Engineer: The target is cytidylate kinase from Acidobacteriota.

Target sequence: MIRVITIEREYGSGGADIAKQLAHRLGWQLWDQQLTDEIARQMDCDSSAVEERAEKRDALHYRLFKAFLRGSFEGSLNAPRLKMVDADCIREVAERLVTTAAKAGDSVIVGRGSAYYLRDQPDAFHVFIYAPFEAKVARLLEAGKNEEEAIELVETVDRDRSAYIKQYFDIDWPARPFFHLMINSKIGDEAVVETILCAIALRNR

Starting binder sequence: MRKRRDDEELEKKIDRVIIRIAKVYNRLRELREKKDDDDEDEEEIEELEKEMKIAVKILRILLKKLKKRKR

Analyst: All structures and outcomes here are computed rather than measured, with each effect judged by comparing predicted interfaces.

Engineer: Arg60, in the binder's second helix, rests against Met43 in a target loop. What does R60K do?

Analyst: The variant scores level with its parent, the starting design, which stays in place. Lys60 keeps the Met43 contact and adds a hydrogen bond to that residue's backbone. Either long, positive side chain seems able to serve here.

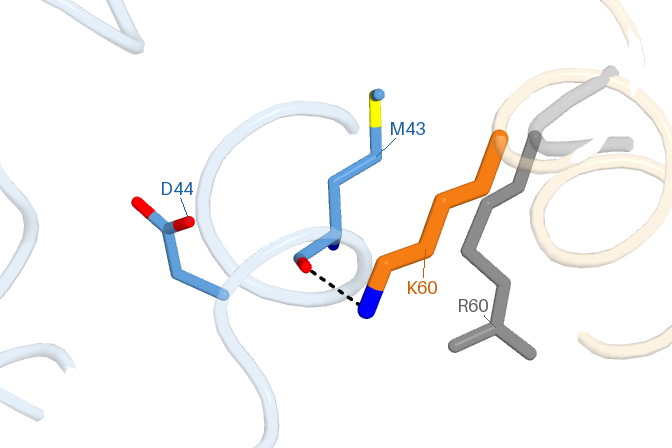
R60K is shown near target Met43 and Asp44, with the old side chain gray, the new one orange and target residues blue. Only one of the repeated predictions is pictured each time, with dashes for its possible hydrogen bonds; a bond that most other predictions lack is treated as absent in the text.

Engineer: In the first helix, binder Ile18 nestles among target Trp31, Arg96, Leu97 and Thr100, while binder Lys23 grazes target Gln29. What about I18Y with K23D?

Analyst: The modelled interface deteriorates, and neither substitution is kept. Tyr18 retains Arg96 and Thr100 but trades Trp31 and Leu97 for target Ile39. Asp23 hydrogen-bonds to Gln29 and a few contacts form elsewhere, but binder Lys67 loses its salt bridge to target Glu92. Tyrosine may fit poorly where the smaller, branched isoleucine sits, though K23D could share the blame.

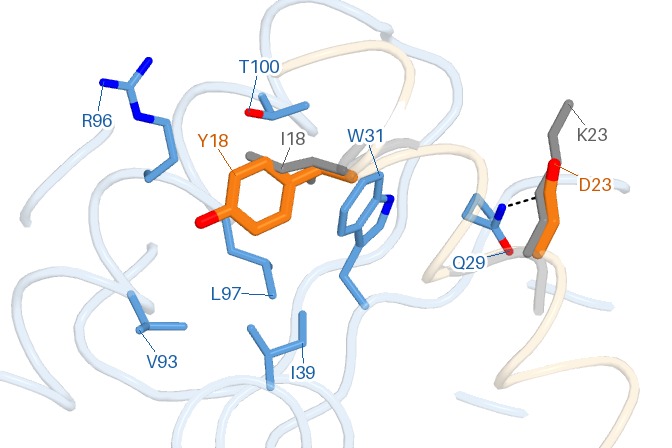
I18Y and K23D are shown with target residues including Gln29, Trp31, Ile39, Arg96, Leu97 and Thr100.

Engineer: Met52, in the second helix, only brushes target Leu35, Glu38, Ile39 and Gln42. How does M52F fare?

Analyst: It is predicted to bind better and becomes the parent. Phe52 lies firmly against Glu38 and Gln42. Its broad, rigid ring probably covers the carbon portions of these polar side chains better than flexible methionine does.

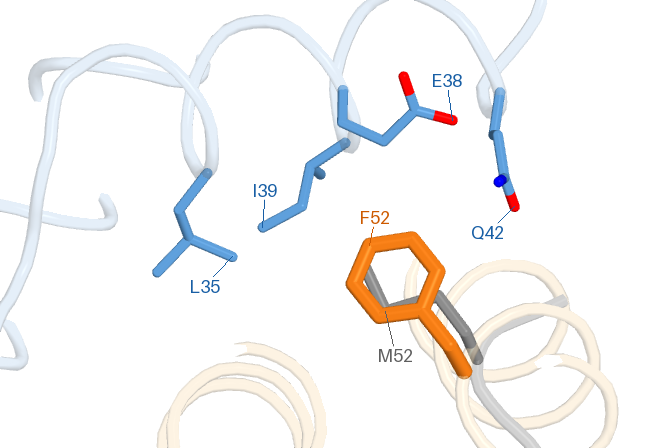
M52F is shown beside target Leu35, Glu38, Ile39 and Gln42.

Engineer: In this parent, Tyr25 on the first helix contacts target Gln34, Leu35 and Glu38. What happens when Y25F removes its hydroxyl?

Analyst: The substitution is predicted to be harmless, but it brings no gain and is not adopted. Phe25 meets the same residues, suggesting that the hydroxyl contributes little.

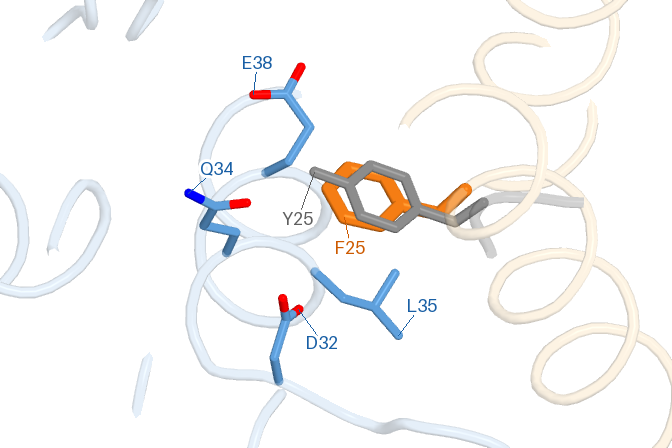
Y25F is shown with target Asp32, Gln34, Leu35 and Glu38.

Engineer: Binder Ile18 still sits against target Trp31, Arg96, Leu97 and Thr100, and Ile21, a helical turn along, meets target Ile39. What do I18F and I21F do together?

Analyst: The modelled interaction gets much weaker, so the parent stays. Like tyrosine, Phe18 loses Trp31 and Leu97 and picks up Ile39. Phe21 keeps Ile39 and adds target Leu35. The repeated pattern suggests that a ring is the wrong shape for position 18, with or without a hydroxyl. Two rings may also crowd each other around Ile39, but their effects cannot be separated.

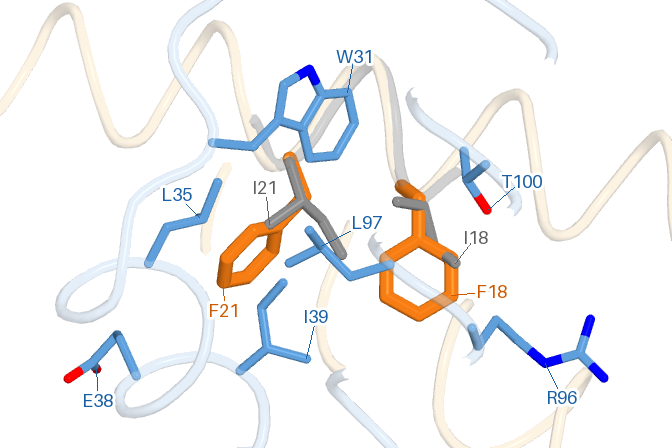
I18F and I21F are shown among target residues including Trp31, Leu35, Ile39, Arg96, Leu97 and Thr100.

Engineer: Ala22, in the first helix, touches Gln29 and Trp31 on a target strand and has a backbone hydrogen bond to Gln29. What is the effect of A22N?

Analyst: The variant is predicted to bind about as well as the parent, so alanine stays. Asn22 keeps Trp31 and gives up Gln29, instead touching target Leu35 and hydrogen-bonding to the backbone of target Leu30. Binder Tyr25 loses contact with target Glu38. The gains and losses plausibly cancel.

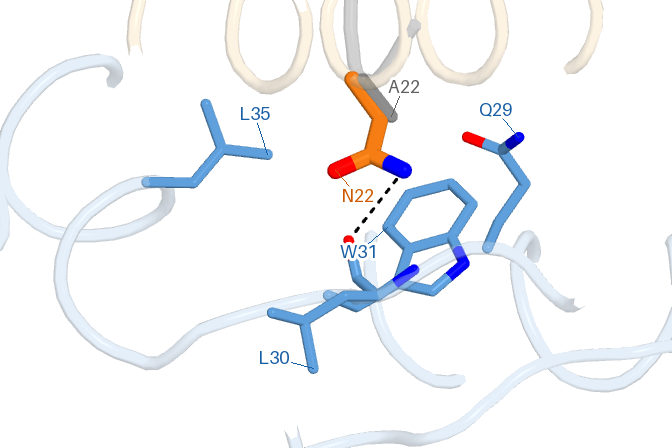
A22N is shown beside target Gln29, Leu30, Trp31 and Leu35.

Engineer: Asp15, in the first helix, touches and hydrogen-bonds to target Thr100 and forms a salt bridge with target Lys103. Binder Phe52 covers target Glu38 and Gln42. What about D15R with F52Y?

Analyst: This variant scores below the parent and is dropped. Arg15 lies against Thr100 and Lys103 without either polar bond, and Tyr52 only skims Glu38. A salt bridge forms between binder Glu11 and target Arg96, while the one between binder Lys67 and target Glu92 disappears. Placing a positive charge beside Lys103 is a likely cost, as is the looser packing at position 52.

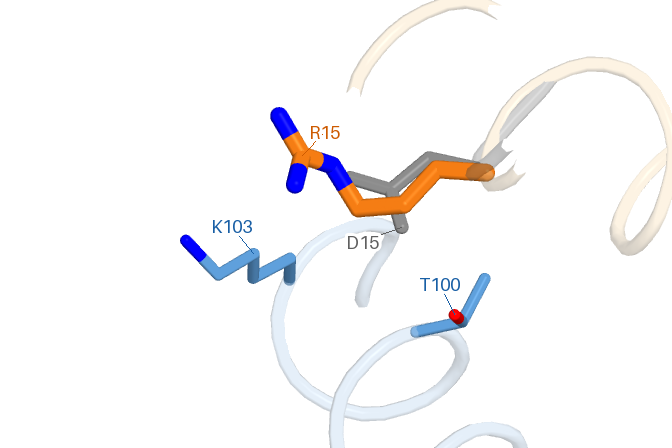
D15R is shown next to target Thr100 and Lys103.

Engineer: Suppose Y25F and R60K come together, replacing the tyrosine against target Gln34, Leu35 and Glu38 and the arginine against target Met43?

Analyst: The modelled interface is about as good as before, and the parent is retained. Phe25 preserves the tyrosine's contacts, and Lys60 again adds a hydrogen bond to the Met43 backbone. These conservative substitutions show no sign of reinforcing each other.

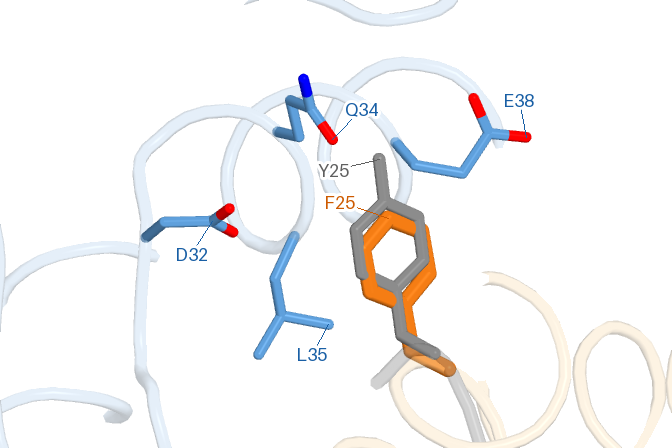
Y25F is shown near target Asp32, Gln34, Leu35 and Glu38.

Engineer: Y25N takes that ring away from target Gln34, Leu35 and Glu38. It comes with L63Q in the second helix, where leucine contacts target Met43 and Arg96. What follows?

Analyst: The pair scores about the same as the parent and is not carried forward. Asn25 keeps Leu35 and hydrogen-bonds to target Asp32 and Gln34, while Gln63 hardly reaches Met43 and Arg96. Target Leu30 gains a contact with binder Arg29 but loses its backbone hydrogen bond with binder Asn26. The new polar bonds may make up for the lost packing.

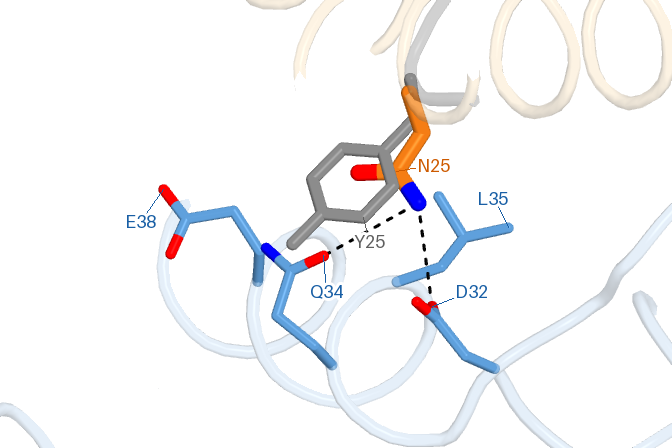
Y25N is shown with target Asp32, Gln34, Leu35 and Glu38.

Engineer: And L63M alone, replacing that same leucine against target Met43 and Arg96?

Analyst: Predicted binding is essentially unchanged, so leucine stays. Met63 keeps Met43 and exchanges Arg96 for target Glu92 and Val93, and binder Asn26 again loses its bond to target Leu30. This site appears to accept another hydrophobic shape.

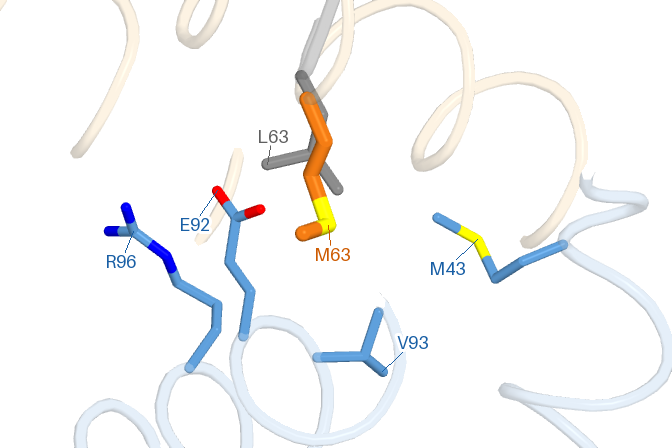
L63M is shown among target Met43, Glu92, Val93 and Arg96.

Engineer: Val56, in the second helix, fits against target Ile39, Gln42 and Met43. What if V56A accompanies L63Q, at the leucine touching target Met43 and Arg96?

Analyst: The combination is predicted to be harmful and is set aside. Ala56 reaches only Gln42, and Gln63 only Met43. Since L63Q is tolerated alongside Y25N, the likelier cause is that alanine is too short to cover hydrophobic Ile39 and Met43. That remains an inference, because neither substitution appears alone.

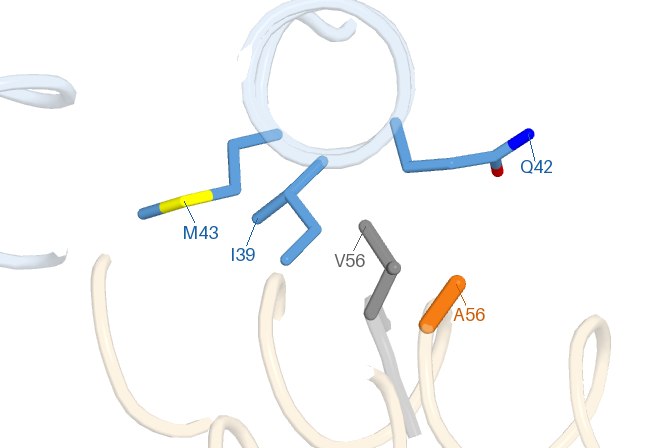
V56A is shown beside target Ile39, Gln42 and Met43.

Engineer: Binder Arg60 still leans on target Met43. What does R60K do by itself in the parent carrying Phe52?

Analyst: The modelled interaction holds steady, and arginine remains. Lys60 touches Met43 and bonds to its backbone once more, and binder Glu11 gains a salt bridge with target Arg96. Such additions may be worth little because polar groups give up interactions with water to make them.

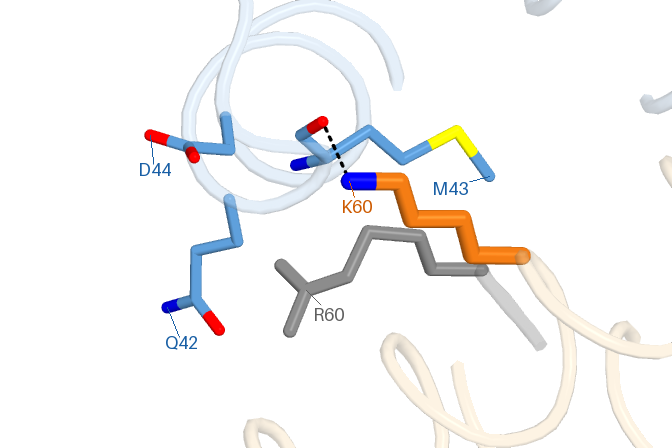
R60K is shown with target Gln42, Met43 and Asp44.

Engineer: Binder Ile21 contacts target Ile39, while Asp37, in a binder loop, has no lasting contact with the target. How do I21L and D37R fare?

Analyst: The modelled interface improves, and this variant becomes the parent. Leu21 still meets Ile39, Arg37 makes no consistent target contact, and binder Phe52 now also settles against Ile39. Leucine's different branching may let the two binder helices fit more snugly around that residue. The charge reversal could also matter, although no direct contact explains how.

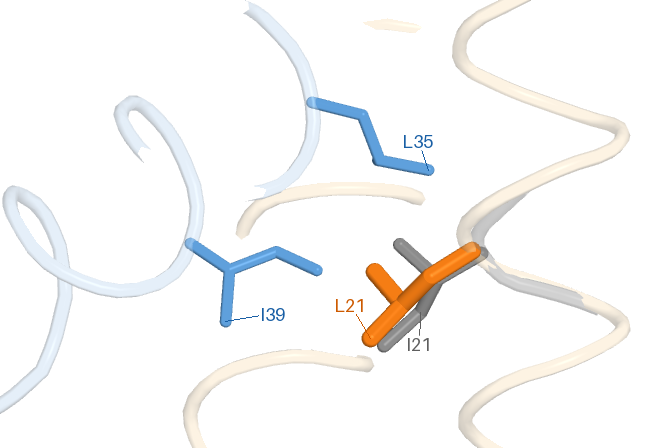
I21L is shown next to target Leu35 and Ile39.

Engineer: Lys53, in the second helix, makes only glancing contact with target Gln42. What does K53R change?

Analyst: It scores on a par with the parent and is not kept. Arg53 is just as marginal against Gln42, which probably explains the result. Binder Lys70 is no longer near the like-charged target Arg96, with no evident benefit.

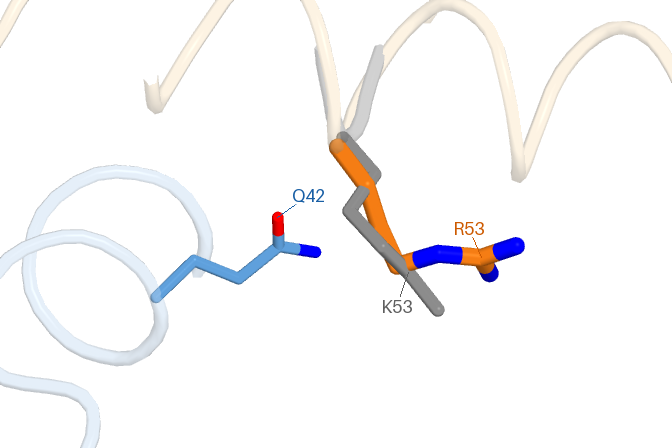
K53R is shown near target Gln42.

Engineer: Binder Asp15 bonds to target Thr100 and Lys103, and binder Tyr25 lies along target Gln34, Leu35 and Glu38. What about D15G with Y25K?

Analyst: The variant is predicted to bind worse, so the parent stands. Gly15 loses the hydrogen bond and salt bridge and scarcely meets Thr100. Lys25 keeps Gln34 and Leu35, loses Glu38 and forms a salt bridge with target Asp32. Given the tolerance at position 25 in other variants, losing Asp15 is the likelier cause, and glycine also tends to destabilize helices. A cost from Lys25 cannot be excluded.

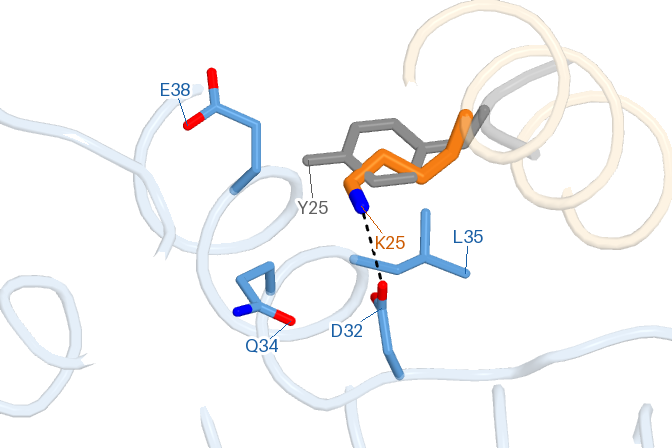
Y25K is shown with target Asp32, Gln34, Leu35 and Glu38.

Engineer: Which design comes out best overall?

Analyst: The one carrying M52F, I21L and D37R. It scores above the starting design, and its interface is predicted with confidence.

Its sequence: MRKRRDDEELEKKIDRVIIRLAKVYNRLRELREKKDRDDEDEEEIEELEKEFKIAVKILRILLKKLKKRKR

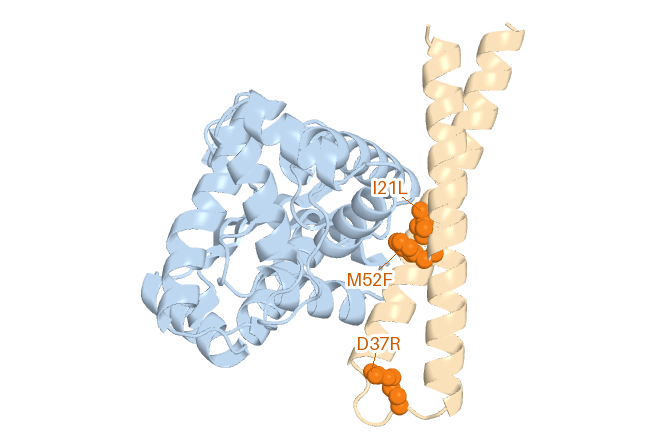
The whole final complex is shown with the target pale blue, the binder pale orange and the side chains from I21L, D37R and M52F as orange spheres.

Engineer: What does this target want from a binder?

Analyst: The predictions favor two helices with closely fitted hydrophobic side chains. On the first, Ile18 fills the site formed by target Trp31, Arg96, Leu97 and Thr100, and Leu21 meets target Ile39. On the second, Phe52 and Val56 together cover target Leu35, Glu38, Ile39, Gln42 and Met43. Phenylalanine at 52 is the only gain traced to a single substitution, since Leu21 arrives together with Arg37.

Around that core, they favor an acidic residue at binder position 15, facing target Thr100 and Lys103. Binder Arg29, Glu33 and Lys67 form salt bridges with target Asp32, Lys20 and Glu92 respectively, though no variant replaces them. Binder positions 22, 25, 53, 60 and 63 accept some alternatives without a predicted gain, even when new hydrogen bonds appear.

The changes to avoid, each inferred from paired substitutions, are aromatic rings at 18, especially with another at 21, arginine or glycine at 15, alanine at 56 and possibly tyrosine at 52.